Editing a minibinder against a DNA starvation/stationary phase protection protein

Target, the DNA starvation/stationary phase protection protein from Nitriliruptoria (possibly one domain of it): MSATRSPATPNLTVRSTLETGAQQGVAARLQPLLVDLVDLSLTGKQLHWNIVGSRFKSIHEHLDELVIQYRTWSDDVAERLTSIGVAPDGRVQRVAGDSPEDPAPEAWAHQDEVIAVMTDRVEAVARRTRERLEGLGELDVASEDLLIEILDGLEMQLWMLSAQQA

Starting design, an 84-residue minibinder: HDDDDSEDGRFERRKSERESRKDMRDFRKQVERDNEGSDGSPEERREKLEDAVEDFKKDFMKKYGRNELIRMTFDRFVEVVLNQ

This is the structural model for those sequences.
């Protein structure tokens, strides 16, 4: 048995197959997407709890189902960051500091406002996700595949949300 | 939530979700085509559409499972399709 003890502080670096420049380029795209998805999940729940109106049941349930997907995607994005050696930051302080979104409505919100807020927010995240795809495939094809999948999902959600405004 | 945390498991889930979204889009397009030529009464067209939706849900559930049906917000998709 070795008499030498390991250092008290473990090595906190995760290895990556990407060069530092590519790693940084991928992180610059994925970290803001993580912020957006966490914000969507919190906003979705906030609206879910506070919606009023004649379509309450349908929209209340829709929001909760949407939140399931945002949580799944946020985990996918966070795990991709860890896989390339970048520590993801999903803390509430990071989301509040980095999100470009205005605060969700406070307190009771009528169903028409709920759908409008959620539709606008999903559209904004989809547009930013499309922007983040620019140049990503040259850095990391696995990250590009992930964002293409999320974008496709967001655009289907946008269609379903938009249809409820008619 | 029920997804494998491994990269392979995440990849397979995303692949399945890509396929299921394509199937939902294809179904929507088929409904739109069927509505363009329909001569039946509104009630007859609605009943036909409801039968098609039930068949699609059965096939979707068999192919993808309940967790994917929830993640795809399938019940909201049906509401949108039935009200067009």
């Amino acid at each position: 048995m070795s008499a030498t003890r390991s250092p008290a502080t473990p090595n906190l670096t995760v290895r990556s197959t990407l060069e530092t420049g590519a790693q940084q380029g991928v992180a610059a795209r994925l970290q803001p997407l993580l912020v957006d998805l966490v914000d969507l999940s919190l906003t979705g729940k906030q609206l879910h709890w506070n919606i009023v109106g004649s379509r309450f049941k349908s929209i209340h349930e829709h929001l909760d189902e949407l939140v399931i997907q945002y949580r799944t995607w946020s985990d996918d994005v966070a795990e991709r960051l860890t896989s390339i050696g970048v520590a993801p930051d999903g803390r509430v302080q990071r989301v509040a500091g980095d999100s470009p979104e205005d605060p969700a409505p406070e307190a009771w919100a009528h169903q028409d406002e709920v759908i409008a807020v959620m539709t606008d927010r999903v559209e904004a995240v989809a547009r930013r996700t499309r922007e983040r795809l620019e140049g990503l495939g040259e850095l990391d094809v696995a990250s590009e595949d992930l964002l293409i999948e999320i974008l496709d999902g967001l655009e289907m959600q946008l269609w379903m949300l938009s249809a409820q405004q008619a | 939530h029920d997804d494998d945390d491994s990269e392979d498991g995440r990849f397979e889930r995303r692949k399945s979700e890509r396929e299921s979204r394509k199937d939902m889009r294809d179904f929507r397009k088929q409904v739109e085509r069927d509505n363009e030529g329909s001569d039946g009464s509104p009630e007859e067209r609605r009943e036909k559409l409801e039968d098609a939706v039930e068949d699609f849900k059965k096939d979707f559930m068999k192919k993808y499972g309940r967790n994917e049906l929830i993640r795809m917000t399938f019940d909201r998709f049906v509401e949108v399709v039935l009200n067009q």

The site is a helical, largely acidic surface of the target. The binder's helix 1 lays a row of arginines along target D75, D76, D145, E149 and D152. Its helix 3 meets target S58, E61, H62 and E65, and both helices reach a nonpolar patch formed by target M156, W159 and M160.

Nothing here is measured: the structures are computed, and each binding change reflects how a model rates that mutant's interface. Every edit is to the binder, and each mutant is built on and compared with the baseline, the best design so far.

1. R13→K edits a helix 1 arginine that lies against target T72 and forms a salt bridge with target D76. The mutant is predicted to bind far worse, and the model cannot place it with confidence. Lysine keeps the positive charge, so the inference is that arginine's longer reach or its broad, hydrogen-bonding guanidinium group matters here.

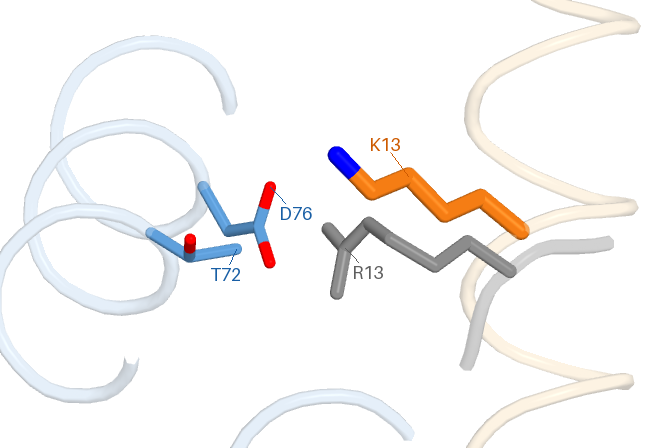
R13→K beside target T72 and D76, with the old side chain in gray, the new one in orange and target residues in blue. Throughout, dashed lines are the polar contacts of just the one model drawn; a bond that most other predictions lack is treated as absent in the text.

2. R10→L and I70→D come together. In helix 1, R10 pairs with target D75 and rests on target E79; in helix 3, I70 only grazes target E65 and I68. The pair is predicted to diminish binding sharply, and no reliable pose emerges. Both edits make the binder less positive against an acidic surface, but their effects cannot be separated.

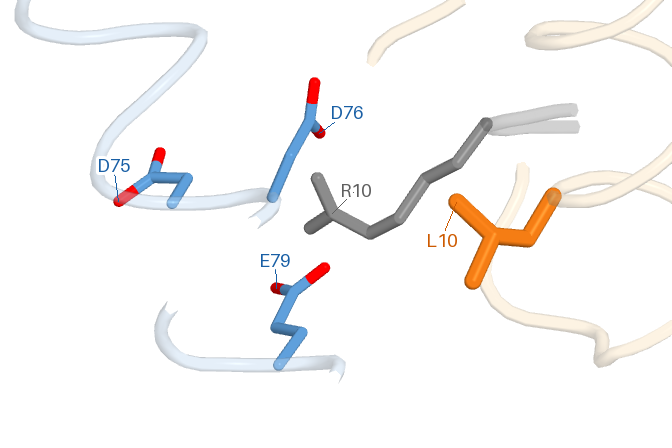
R10→L near target D75, D76 and E79.

3. R21→T shortens a well-connected helix 1 residue. R21 forms salt bridges with target E149 and D152, hydrogen-bonds to the E149 backbone, and packs against target D152, G153 and M156. This edit is computed to be highly unfavorable, leaving the binder's placement uncertain. Threonine probably lacks both the charge and the length to serve these partners.

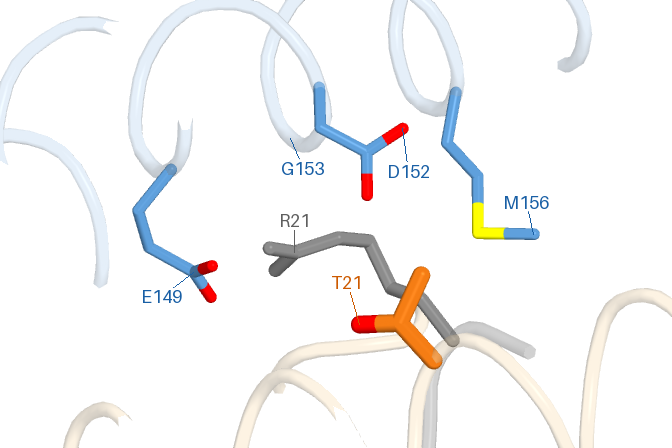
R21→T laid onto the earlier design's pose, with target E149, D152, G153 and M156.

4. R13→K returns with R21→F, replacing the arginines that pair with target D76 and with target E149 and D152. Binding is predicted to be much worse. The pose shifts, K13 has no steady partner, and F21 lies on target D152 and G153 without salt bridges. Binder R18 also loses target E149. A ring cannot replace a charge, though R13→K alone could account for the outcome.

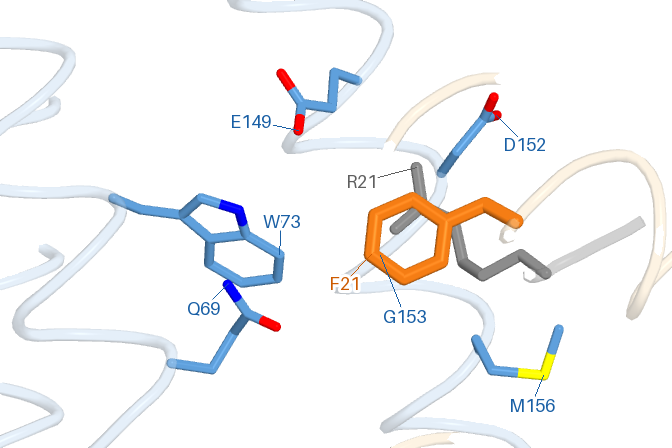
R21→F with surrounding target residues, including E149, D152, G153 and M156.

5. R21→A is combined with R76→H. R21 bridges target E149 and D152, while R76, in helix 3, bridges target E61 and E65 and leans on target H62. The combination is predicted to be strongly deleterious, with no trustworthy pose. Alanine is tiny and histidine mostly uncharged, so each helix plausibly loses an electrostatic anchor.

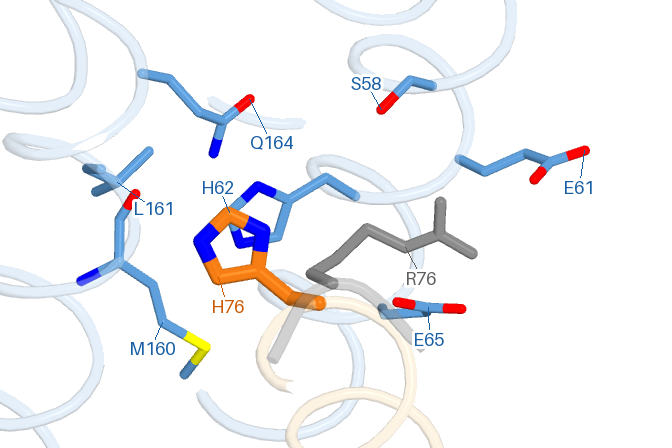
R76→H laid onto the earlier design's pose, near target E61, H62, E65 and M160.

6. E17→H replaces a helix 1 glutamate that sits close to the like charge of target E149. The edit is predicted to impair binding severely. H17 only brushes E149. Binder R14 gains a salt bridge with target D145, while binder R10 and R13 lose their packing on target E79 and T72. These changes do not clearly explain so large a loss, but relieving an apparent repulsion is evidently no guarantee of improvement.

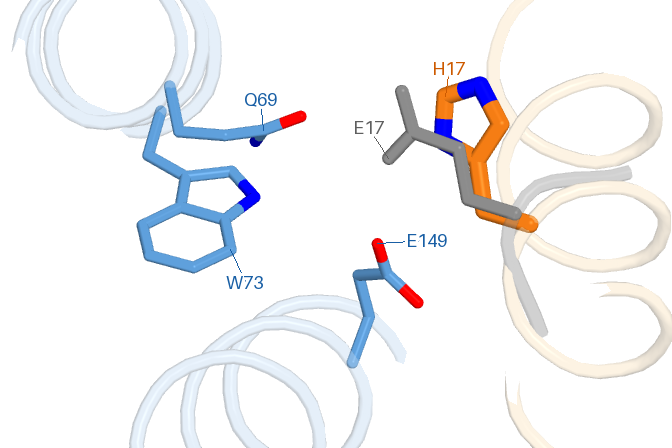
E17→H near target Q69, W73 and E149.

7. R76→S and F77→L alter neighbors in helix 3, the first paired with target E61 and E65, the second resting on target W159. This mutant is predicted to bind far worse. L77 still meets W159, but S76 has no salt bridges and merely skims target Q164. Binder R21 also loses its bridge to target E149. The missing arginine is a likely cause, although the smaller side chain at 77 may contribute.

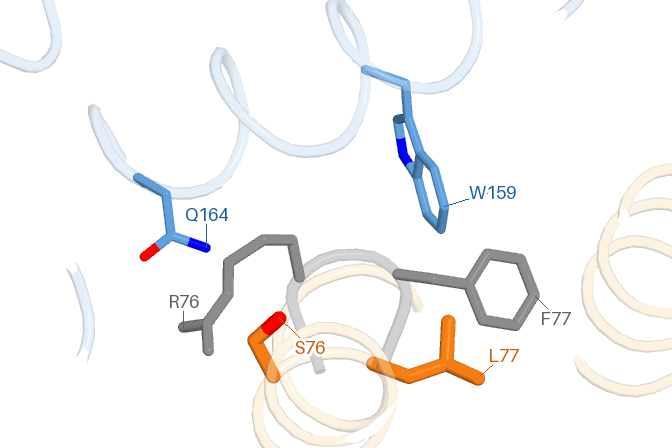
R76→S and F77→L near target W159 and Q164, with the old binder laid onto the new pose.

8. R10→K changes the arginine that pairs with target D75 and lies against target E79. The edit is predicted to improve binding, and the mutant becomes the baseline. K10 forms its salt bridge with target E79 instead. Helix 3 also resettles: binder L69 now packs on target I68 and Q69, and binder M72 on target E65, while binder T73 leaves target H62 and E65. Keeping the charge on a slimmer side chain may allow a better overall fit.

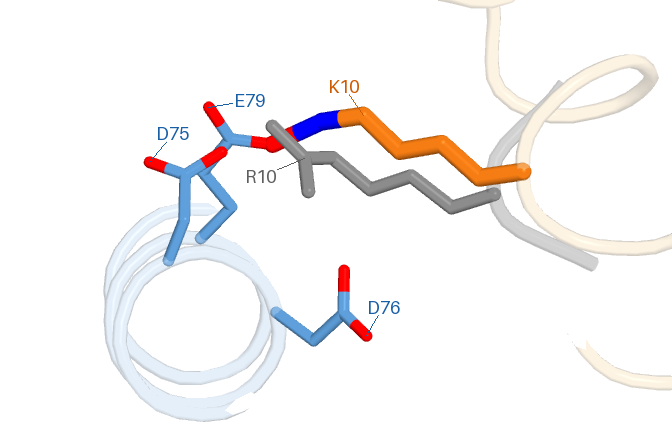
R10→K beside target D75, D76 and E79.

9. R25→S accompanies F77→V. In helix 1, R25 holds target D152 by a salt bridge and a backbone hydrogen bond and lies on target M156; F77 rests on target W159. Together the edits are predicted to diminish binding. S25 makes only a glancing contact with M156, and V77 stays on W159. Either the lost charge pair or valine's smaller surface could be responsible.

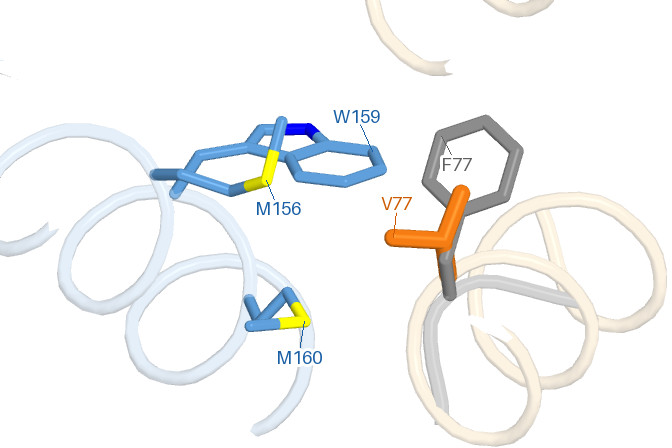
F77→V beside target M156, W159 and M160.

10. E17→Y and L69→M edit the glutamate near target E149 and the helix 3 leucine on target I68 and Q69. The pair is predicted to boost binding, and both edits join K10 in the baseline. Y17 packs against E149, M69 keeps the leucine's partners, and binder R14 trades target D76 for D145. Flexible methionine may fit its spot more closely. Tyrosine removes a repulsion, but so did histidine, and neither edit can take the credit alone.

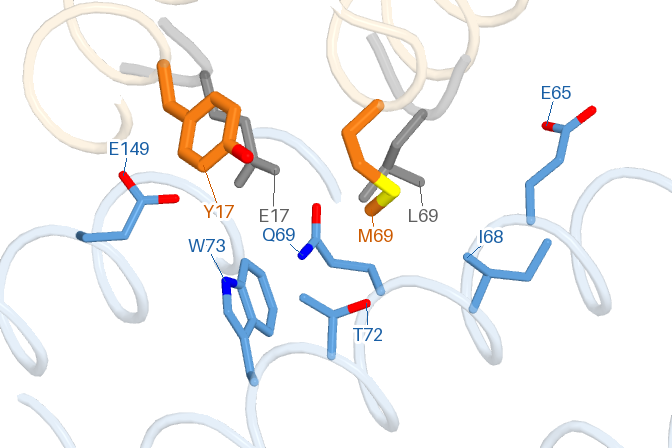
L69→M and E17→Y among target residues including I68, Q69 and E149.

11. D55→E lengthens an acidic residue in helix 2 that has no steady contact with the target. The edit is predicted to be neutral, and the baseline stays. E55 likewise has no partner, which probably explains the result. A salt bridge appears between binder E7 and target R80 without evident benefit.

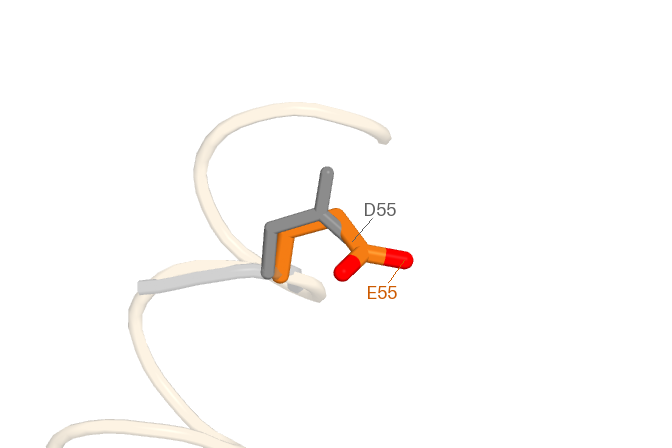
D55→E, with no target residue close enough to be drawn.

12. Y17→S removes the ring lying on target E149, and E19→A trims a helix 1 residue with no lasting target contact. Predicted binding is about the same, so neither edit is kept. S17 scarcely reaches E149, and A19 remains out of contact. The tyrosine's packing therefore looks dispensable, unless E19→A or the returning bridge from binder E7 to target R80 compensates.

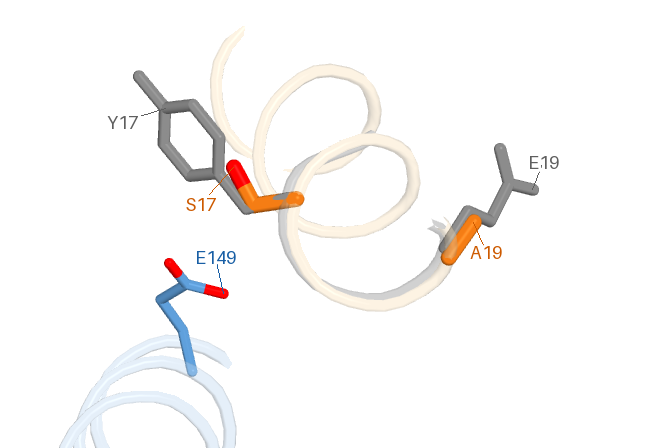
Y17→S and E19→A, shown with target E149.

13. R25→G and F77→K replace the partners of target D152 and W159, respectively. The mutant is computed to be very unfavorable, and the model finds no dependable placement. Glycine gives up the salt bridge and tends to destabilize helices, while lysine brings a charge to a nonpolar patch. Either could be enough.

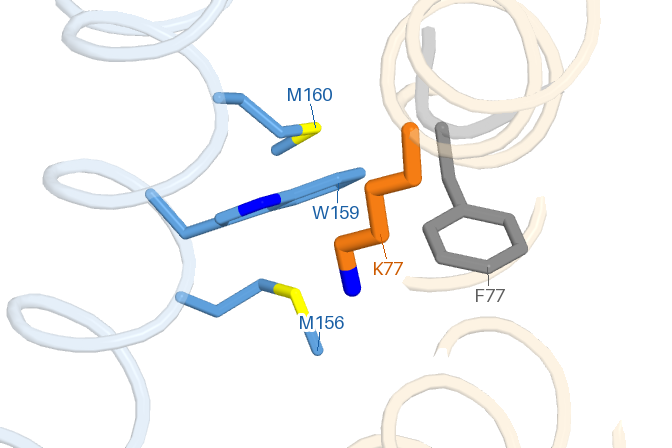
F77→K laid onto the earlier design's pose, near target M156, W159 and M160.

14. F11→L edits a helix 1 residue that packs against target D145 in the baseline. The change is predicted to be neutral and is not carried forward. L11 makes the same contact, suggesting that an aliphatic side chain serves as well as a ring here.

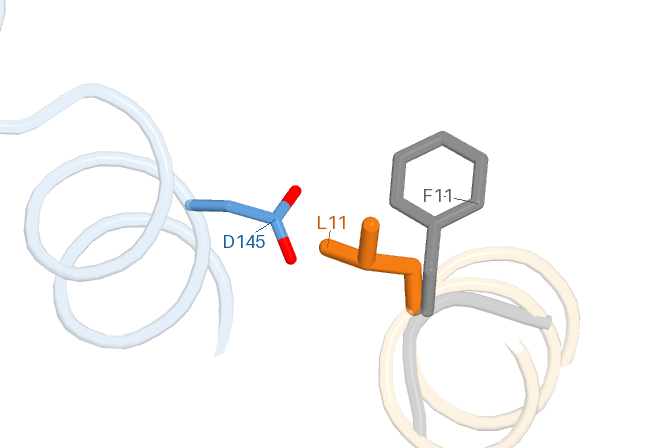
F11→L beside target D145.

15. Y17→F takes a hydroxyl off the ring on target E149, and F77→Y adds one to the ring on target W159. This mutant is predicted to bind worse. Both rings keep their partners, but binder V80 moves from target W159 toward Q164, and binder V81 meets W159 instead. Since serine was tolerated at 17, the new hydroxyl beside the nonpolar patch is the likelier cause, though it is not tested alone.

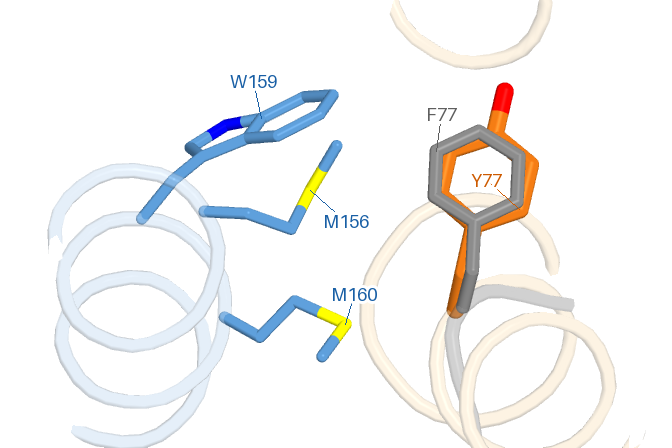
F77→Y beside target M156, W159 and M160.

16. E32→Q removes a negative charge from a helix 1 position with no steady target contact. Binding is predicted to be essentially unchanged, and the baseline stands. Q32 also stays clear of the target, so a charge here seems to matter little, even against an acidic site.

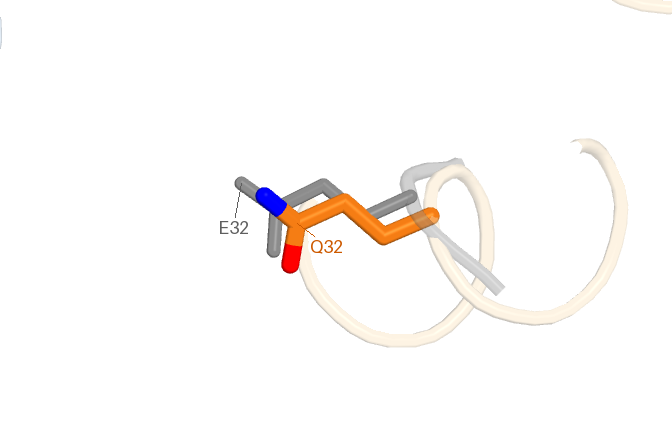
E32→Q, with no target residue near enough to show.

17. R25→H replaces the arginine paired with target D152, and M69→L restores the original leucine against target I68 and Q69. The pair is predicted to impair binding greatly. H25 hydrogen-bonds to D152 and touches target M156, and L69 keeps the methionine's partners. Binder M72 loses target I68 and binder E79 loses target S58, although helix 1 gains salt bridges elsewhere. A hydrogen bond may be a poor substitute for the charge pair at 25, and the reversion may also loosen helix 3.

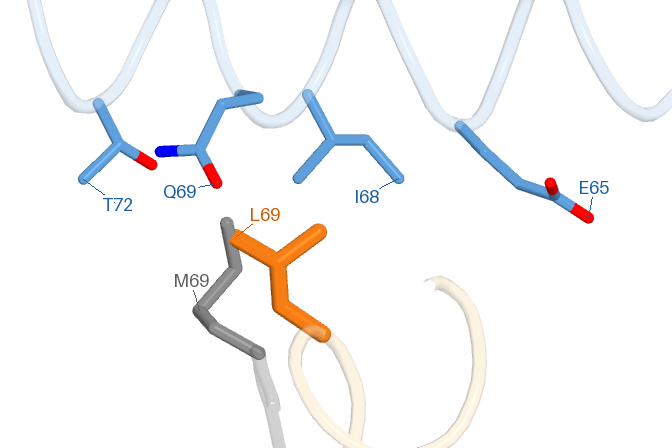
M69→L among target E65, I68, Q69 and T72.

18. R25→L is paired with R76→K. R25 bridges target D152, while R76 now bridges target E65, hydrogen-bonds to target S58 and packs on target H62 and M160. The edits are predicted to be severely deleterious. L25 lies on target M156, and K76 keeps the arginine's contacts except for the one with E65. Losing a salt bridge on each helix is the probable reason, with the share of each unknown.

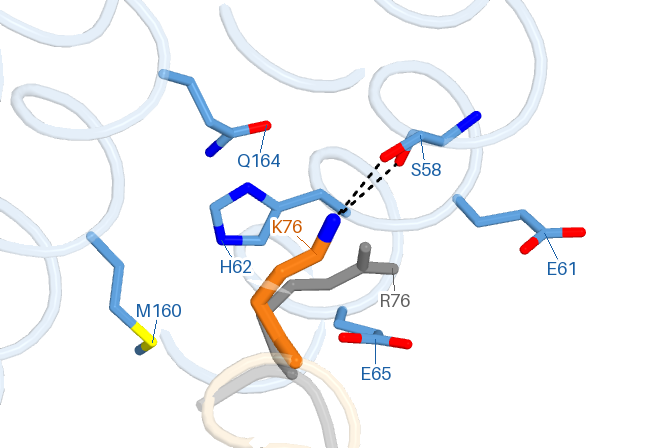
R76→K among target residues including S58, H62, E65 and M160.

The best design overall is mutant 10, carrying R10→K, E17→Y and L69→M. It is predicted to bind far better than the starting design, and its interface is modelled with confidence.

Final design: HDDDDSEDGKFERRKSYRESRKDMRDFRKQVERDNEGSDGSPEERREKLEDAVEDFKKDFMKKYGRNEMIRMTFDRFVEVVLNQ

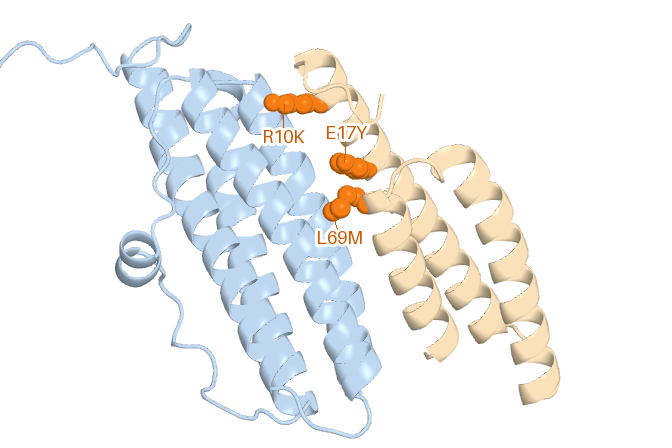
The whole final complex, with the target in pale blue, the binder in pale orange and the side chains that differ from the start as orange spheres.

Against this target, the predictions favor long, positive side chains facing the acidic residues. Binder R21, paired with target E149 and D152, has the clearest case, along with R13, where even lysine is unfavorable although R13 is not among the final contacts. Binder R25 on target D152 and R76 on target E65 also appear important: every mutant replacing them is predicted to bind worse, though always with a second edit present. Binder R14 and R18 pair with target D145 but are never edited. At binder position 10, lysine is favored over arginine.

The predictions also favor nonpolar cover for target M156, W159 and M160, supplied by binder M24, F77 and V80, with phenylalanine the best-supported choice at 77. Binder M69 on target I68 and Q69 is favored together with Y17, although serine seems acceptable at 17. Binder position 11 accepts leucine, and positions 19, 32 and 55 tolerate the edits tried. The changes to avoid are shortening or neutralizing the arginines at 13, 21, 25 and 76, placing a smaller or more polar side chain at 77, and introducing histidine at 17.